The target is a C-type cytochrome from Azoarcus taiwanensis.

Target sequence: MIAVGLSLPAAQAAEWLPTVFTFGASSAVAADIAKGEELAPRCVACHGAGGNSTIPKYPRLCGQHEEYLLKSMLAFRDGQRDDPEMAPQVMIYEDEDLAGLAAYFAAQKCE

Starting nanobody binder, numbered sequentially along its chain: QVQLVESGGGLVQPGGSLRLSCAASGSILEAYVSGWYRQAPGKQRELVAHISDSGRTRYADSVKGRFTISRDNAKNTVYLQMNSLKPEDTAVYYCNEAKEVYDGSGGGYPLFKFSWGQGTQVTVSS

Computed backbone of the complex, before any changes:
Amino acid sequence: MIAVGLSLPAAQAAEWLPTVFTFGASSAVAADIAKGEELAPRCVACHGAGGNSTIPKYPRLCGQHEEYLLKSMLAFRDGQRDDPEMAPQVMIYEDEDLAGLAAYFAAQKCE
Amino acid sequence: QVQLVESGGGLVQPGGSLRLSCAASGSILEAYVSGWYRQAPGKQRELVAHISDSGRTRYADSVKGRFTISRDNAKNTVYLQMNSLKPEDTAVYYCNEAKEVYDGSGGGYPLFKFSWGQGTQVTVSS
Repeated sequence: MIAVGLSLPAAQAAEWLPTVFTFGASSAVAADIAKGEELAPRCVACHGAGGNSTIPKYPRLCGQHEEYLLKSMLAFRDGQRDDPEMAPQVMIYEDEDLAGLAAYFAAQKCE
Repeated sequence: QVQLVESGGGLVQPGGSLRLSCAASGSILEAYVSGWYRQAPGKQRELVAHISDSGRTRYADSVKGRFTISRDNAKNTVYLQMNSLKPEDTAVYYCNEAKEVYDGSGGGYPLFKFSWGQGTQVTVSS
């Protein structure tokens, strides 16, 4: 019985591992997430812990695409999206702070 | 409640300059961010510039290099120096500030809220 060739997924993972490991995106994302986690408590009253909002007018942020979260927060801060509740929450932050928040909420699990 | 009053608007030729002032009736030291927005007729309000309590400034791309925001804490006043004015700068200019407000709606955390002035008209026309 020699039909055990389906148990070689580990060899295929090893061939891709060096390319994925050398992108450097994981290292930059890790630093941004730690900053985002530090800033996140101010978001909880509206968006819920980990972005798991239960209040209908405040969107859930958990697991949302990082690029969309960052783009949206920049839009509120920079005046492209006008919301008198959300704009002042992000207006105090630099690009690095918002990138960290976007990475943090994108990594959260919706519960 | 802090009241914000804009002044210094008016009619000016293209290429000219104006200085807008935003006087606060209370202390601007309690504001985390002070800013200028503008709204042309039929357009959405847009951010022009803001300055944080630490002095960090941010400008819309359309005004970079031409406008300068500053604050004078002793006078409770925020300024917008507008140089090289263009017809596209014609709008009502509003100042605002973002302050921490603790009213219980933040679940134990303060929220930032805007307070707005009444606006001052700037018209750039030959």

Every structure and every effect on binding described here comes from a model's predictions, not from measurement.

## Mutant 1: Arg56 to Leu

Problem: What happens when the binder's Arg56, in CDR2, is swapped for Leu?

Solution: The model finds this mutant less likely to bind than the starting design, which remains the baseline. Arg56 lies against the target's Glu94, forms a salt bridge with it and hydrogen bonds to the backbone of target Ile92. Leucine's side chain can make neither polar interaction and finds no lasting contact, which probably explains the loss.

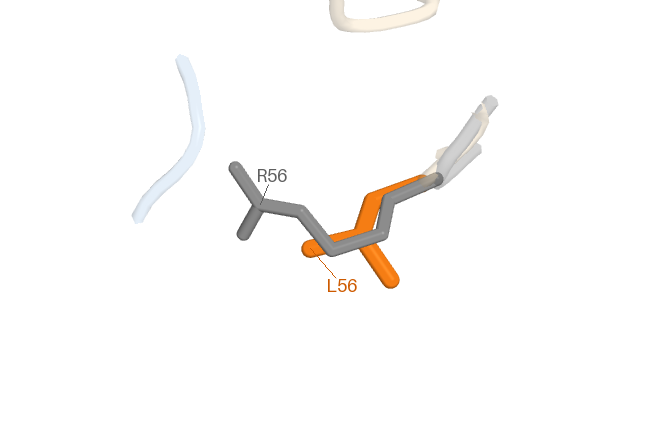
Arg56 to Leu, with the old binder laid onto the new pose, shows the old side chain in gray and the new in orange, while target residues, blue elsewhere, are too distant to be drawn. The close-ups each come from a single predicted structure, whose polar contacts are dashed; the text follows the consensus of the predictions, so the two can differ.

## Mutant 2: Phe112 to Leu

Problem: How does the binder fare with Phe112 to Leu in CDR3?

Solution: It is about as likely to bind, by the model, so the baseline stands. Like Phe, Leu nestles against the target's Arg42, Pro88, Gln89 and Ile92 and keeps a backbone hydrogen bond to Gln89. Binder Tyr109 also reaches target Arg42. An aromatic ring seems unnecessary for covering this patch.

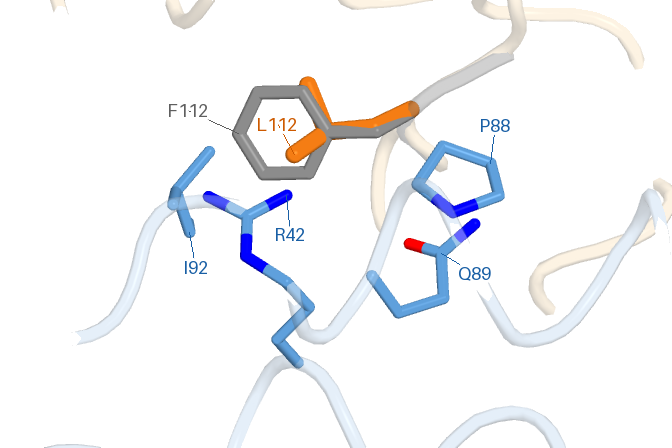
Phe112 to Leu is shown with target Arg42, Pro88, Gln89 and Ile92.

## Mutant 3: Arg56 to Asn

Problem: What does Arg56 to Asn do in the binder's CDR2?

Solution: The predicted chance of binding hardly moves, and Arg stays. Asn gives up the salt bridge and the bond to target Ile92, but still rests against target Glu94 and hydrogen bonds to it. Taken with the Leu result, this suggests that a polar partner for Glu94 matters more than a positive charge.

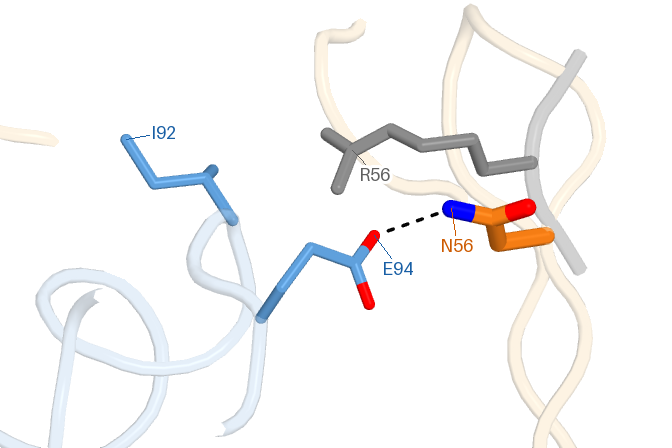
Arg56 to Asn appears beside target Ile92 and Glu94.

## Mutant 4: Phe114 to Ala

Problem: What follows from swapping the binder's CDR3 residue Phe114 for Ala?

Solution: The mutant is more likely to bind, by the model, and becomes the baseline. Phe touched the target's Ala87, Pro88 and Met91, whereas Ala reaches only Pro88. The gains come in the binder's framework: Tyr37 hydrogen bonds to the backbone of target Arg77 and rests on Gly79, while Gln44 bonds to the backbone of target Gln80. Removing the bulky ring may let the framework settle closer.

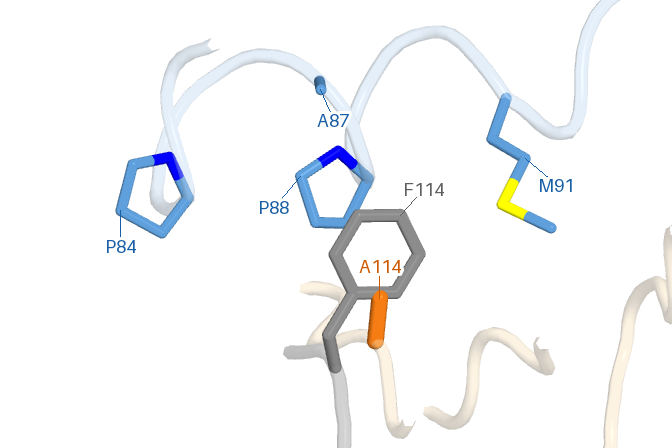
Phe114 to Ala is drawn with target Pro84, Ala87, Pro88 and Met91.

## Mutant 5: Ser52 to Phe

Problem: How does Ser52 to Phe, in the binder's CDR2, affect the new baseline?

Solution: Binding becomes more likely in the prediction, and Phe52 is carried forward. Ser had no stable contact, but the ring lies against the target's Ile92, plausibly shielding that hydrophobic side chain from water.

Other binder residues adjust. Tyr32 meets target Ile92 as Val33 leaves it, Leu111 meets target Gln89, and Gln44 loses its bond to target Gln80. Arg58 trades a salt bridge with target Asp95 for a hydrogen bond to the backbone of Tyr93.

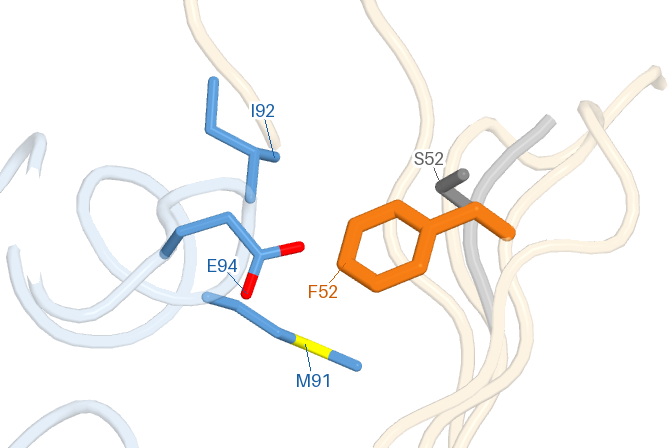
Ser52 to Phe is shown near target Met91, Ile92 and Glu94.

## Mutant 6: Phe112 to Ile

Problem: What is the effect of Phe112 to Ile in the binder's CDR3?

Solution: By the model, this mutant is less likely to bind, so Phe stays. Ile keeps the contacts with target Pro88 and Ile92 and the backbone bond to Gln89, and adds packing against Gln89. Binder Gln44 regains its bond to target Gln80, but binder Asn96 leaves target Met91 and Leu111 leaves Gln89. These mixed changes give no clear cause.

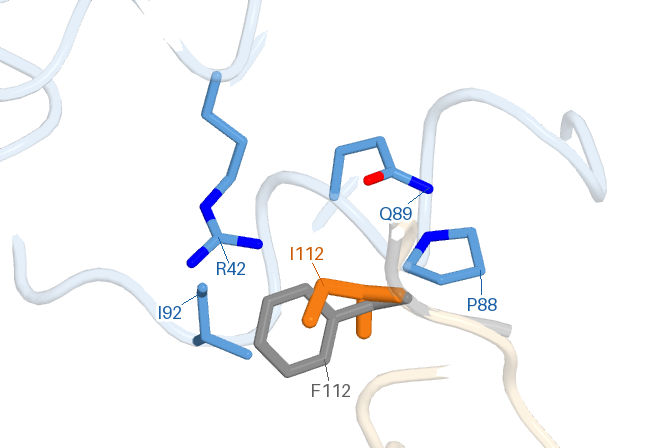
Phe112 to Ile sits among target Arg42, Pro88, Gln89 and Ile92.

## Mutant 7: Val33 to Pro

Problem: How does the binder respond to Val33 to Pro in CDR1?

Solution: The model makes it far less likely to bind, and the swap is dropped. Val33 rests on the target's Met91, but with Pro no reliable binding arrangement emerges. Proline restricts the backbone and lacks an amide hydrogen, so it may distort this part of the binder.

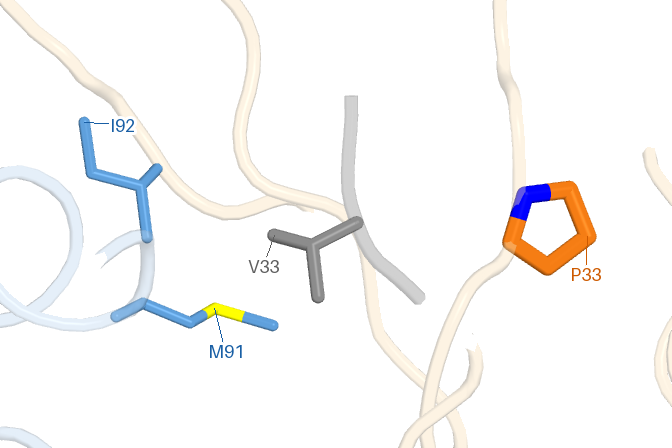
Val33 to Pro, laid onto the earlier design's pose, is shown with target Met91 and Ile92.

## Mutant 8: Phe112 to Val

Problem: What about Phe112 to Val in the binder's CDR3?

Solution: The modelled likelihood of binding is essentially unchanged, as is the baseline. Val keeps Phe's contacts and, like Ile, also packs against target Gln89. Binder Trp116 reaches target Met91 as His50 and Asn96 leave it, and binder Leu111 leaves Gln89. Val and Ile are both beta-branched and touch the same residues, so neither branching nor these contacts explain their different outcomes.

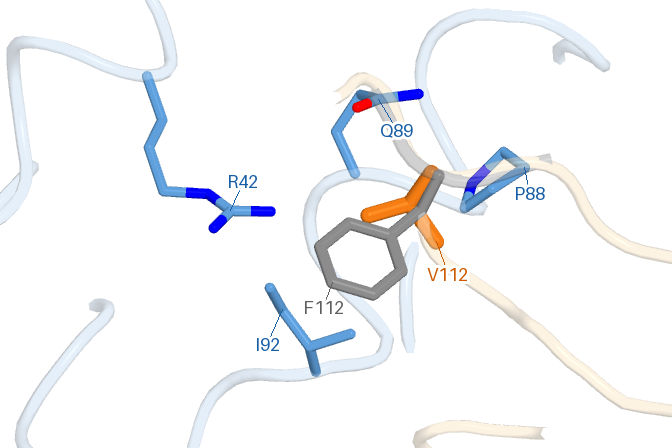
Phe112 to Val is drawn with target Arg42, Pro88, Gln89 and Ile92.

## Mutant 9: Phe52 to Thr and Phe112 to Trp

Problem: What results from pairing Phe52 to Thr in the binder's CDR2 with Phe112 to Trp in CDR3?

Solution: The pair is much less likely to bind, by the model, and neither swap is kept. Thr still touches target Ile92, while Trp retains Phe112's contacts and adds packing against target Arg42 and Gln89.

Binder Gln44, His50 and Arg58 gain polar links to target Gln80, Met91 and Asp95, respectively. However, Arg58 loses target Tyr93, binder Tyr109 loses Pro41, and Leu111 loses Gln89. Thr may cover Ile92 poorly, or Trp may displace its neighbours, but the effects cannot be separated.

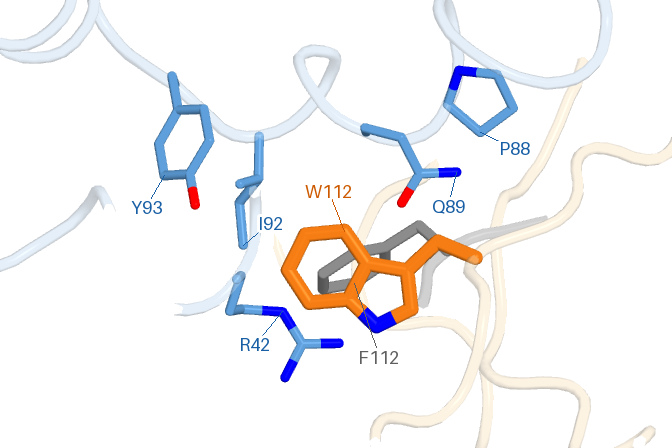
Phe112 to Trp appears with target Arg42, Pro88, Gln89, Ile92 and Tyr93.

## Mutant 10: Arg58 to Asn

Problem: What happens with Arg58 to Asn in the binder's CDR2?

Solution: Predicted binding becomes less likely, so Arg is retained. Arg58 lies against the target's Arg77 despite their shared charge, hydrogen bonds to the backbone of Tyr93 and forms a salt bridge with Glu94. The shorter Asn holds none of these. Arginine's polar links apparently outweigh any repulsion.

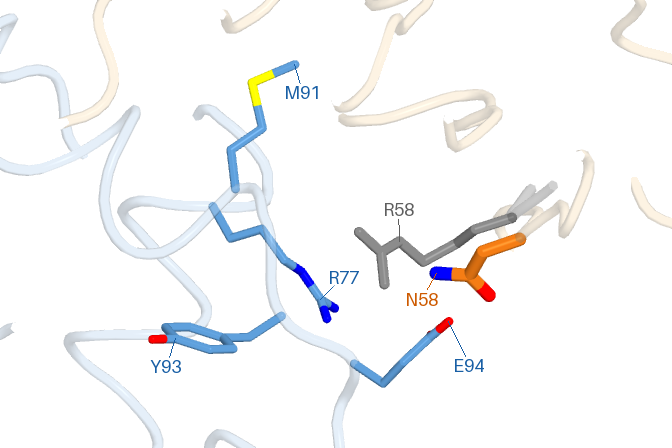
Arg58 to Asn is shown with target Arg77, Met91, Tyr93 and Glu94.

## Mutant 11: His50 to Met

Problem: How does His50 to Met, in the binder's CDR2, compare with the baseline?

Solution: It is less likely to bind, according to the model, and His stays. Both side chains lie against target Met91, and Met also reaches target Arg77, so lost contacts do not explain the decline. The rigid, polar ring may simply suit this spot better than a flexible, greasy chain.

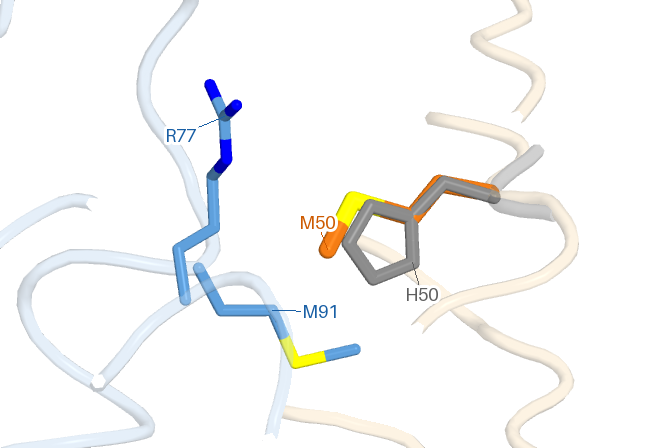
His50 to Met is drawn beside target Arg77 and Met91.

## Mutant 12: Lys99 to Glu and Lys113 to Tyr

Problem: What do Lys99 to Glu and Lys113 to Tyr do together in the binder's CDR3?

Solution: The model rates this mutant more likely to bind, and both swaps enter the baseline. The contacts do not show why. Position 99 has no lasting target contact before or after, position 113 only grazes target Pro88 either way, and binder Leu111 loses its packing on target Gln89. Reduced positive charge or altered loop shape might help, but neither swap can be credited alone.

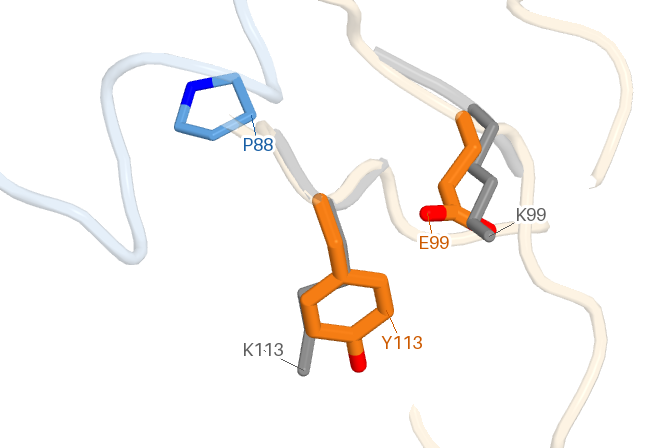
Lys113 to Tyr and Lys99 to Glu are shown with target Pro88.

## Mutant 13: Tyr32 to Val and Arg58 to Gln

Problem: How does the binder fare with Tyr32 to Val in CDR1 plus Arg58 to Gln in CDR2?

Solution: Its modelled chance of binding falls, leaving the baseline in place. Val only brushes target Ile92, where Tyr packed. Gln loses arginine's links to target Tyr93 and Glu94 and merely skims Arg77 and Asp95. Binder Phe112 gains packing on target Gln89, but binder Arg45 loses its hydrogen bond to Gly79 and Asn96 leaves Met91. Either swap could contribute.

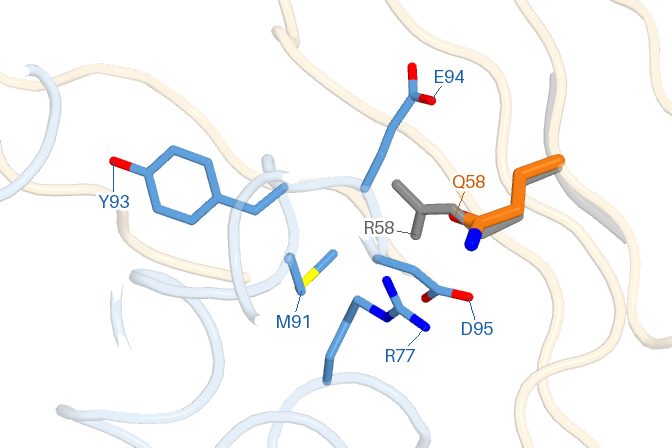
Arg58 to Gln appears with target Arg77, Met91, Tyr93, Glu94 and Asp95.

## Mutant 14: Arg58 to Tyr and Leu111 to Arg

Problem: What comes of Arg58 to Tyr in the binder's CDR2 alongside Leu111 to Arg in CDR3?

Solution: This mutant is less likely to bind, by the model, and is set aside. Leu111 hardly touched target Gln89, whereas Arg111 forms a salt bridge with target Glu85. Tyr58, though, loses the links to target Tyr93 and Glu94 and only grazes Arg77 and Asp95. The result fits a need for Arg58, without isolating it.

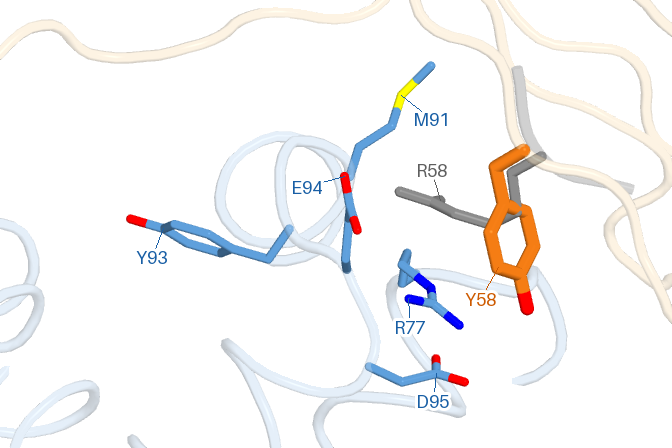
Arg58 to Tyr is shown with target Arg77, Met91, Tyr93, Glu94 and Asp95.

## Mutant 15: Val33 to Ile and Phe52 to Val

Problem: What is the effect of Val33 to Ile in the binder's CDR1 with Phe52 to Val in CDR2?

Solution: The predicted likelihood of binding drops sharply, and both swaps are discarded. Ile33 keeps target Met91 and adds Ile92, but Val52 loses Phe's hold on Ile92. Binder Arg58 loses its bond to target Tyr93, while Asn96 and Ala98 leave Met91. Losing the ring is a plausible cause, though the larger Ile33 may also disturb the fit.

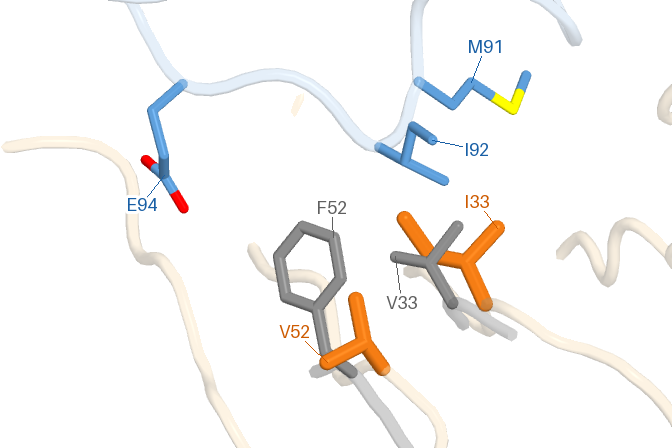
Val33 to Ile and Phe52 to Val are drawn with target Met91, Ile92 and Glu94.

## Mutant 16: Ser34 to Gly and Phe112 to Met

Problem: How do Ser34 to Gly in the binder's CDR1 and Phe112 to Met in CDR3 work together?

Solution: By the model, binding is far less likely, so the baseline holds. Ser34 lightly touched target Met91, and Phe112 engaged target Pro88, Gln89 and Ile92, but the mutant has no dependable placement on the target. Gly might loosen the backbone, or Met might fit poorly, and the pair cannot tell us which.

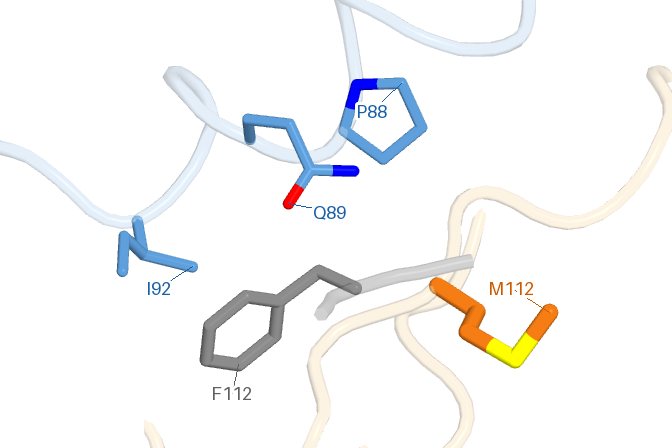
Phe112 to Met, laid onto the earlier design's pose, is shown with target Pro88, Gln89 and Ile92.

## The resulting design

The best design is mutant 12, carrying Ser52 to Phe, Lys99 to Glu, Lys113 to Tyr and Phe114 to Ala. The model is confident in its interface and finds it far more likely to bind than the start.

Final binder sequence: QVQLVESGGGLVQPGGSLRLSCAASGSILEAYVSGWYRQAPGKQRELVAHIFDSGRTRYADSVKGRFTISRDNAKNTVYLQMNSLKPEDTAVYYCNEAEEVYDGSGGGYPLFYASWGQGTQVTVSS

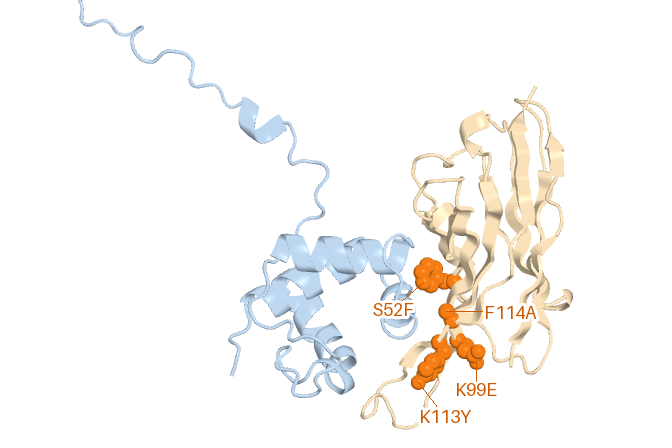
The whole final complex shows the target in pale blue, the binder in pale orange and the side chains changed from the start as orange spheres.

## What this target wants

The predictions favor close cover of the target's hydrophobic Met91 and Ile92. The binder's Val33, His50, Asn96 and Ala98 surround Met91, while the rings of Tyr32, Phe52 and Phe112 meet Ile92. Binder position 112 also covers target Pro88 and can accept Leu or Val, and small Ala is preferred to Phe at 114. Binder Tyr109 rests on target Pro41 and Arg42, while framework Tyr37, Gln44, Arg45 and Leu47 engage the stretch from target Arg77 to Asp82.

Near target Glu94, the model prefers a hydrogen bond donor at binder position 56, either Arg or Asn, and the long, positive Arg at 58. Glu99 and Tyr113 are favored as a pair, for unclear reasons.

The predictions argue against Pro33, Met50, Leu56 and Ile112 in the binder, and against replacing Arg58. Shrinking Phe52 and introducing Gly34, Trp112 or Met112 also call for caution, although these swaps fare badly in pairs and are never tested alone.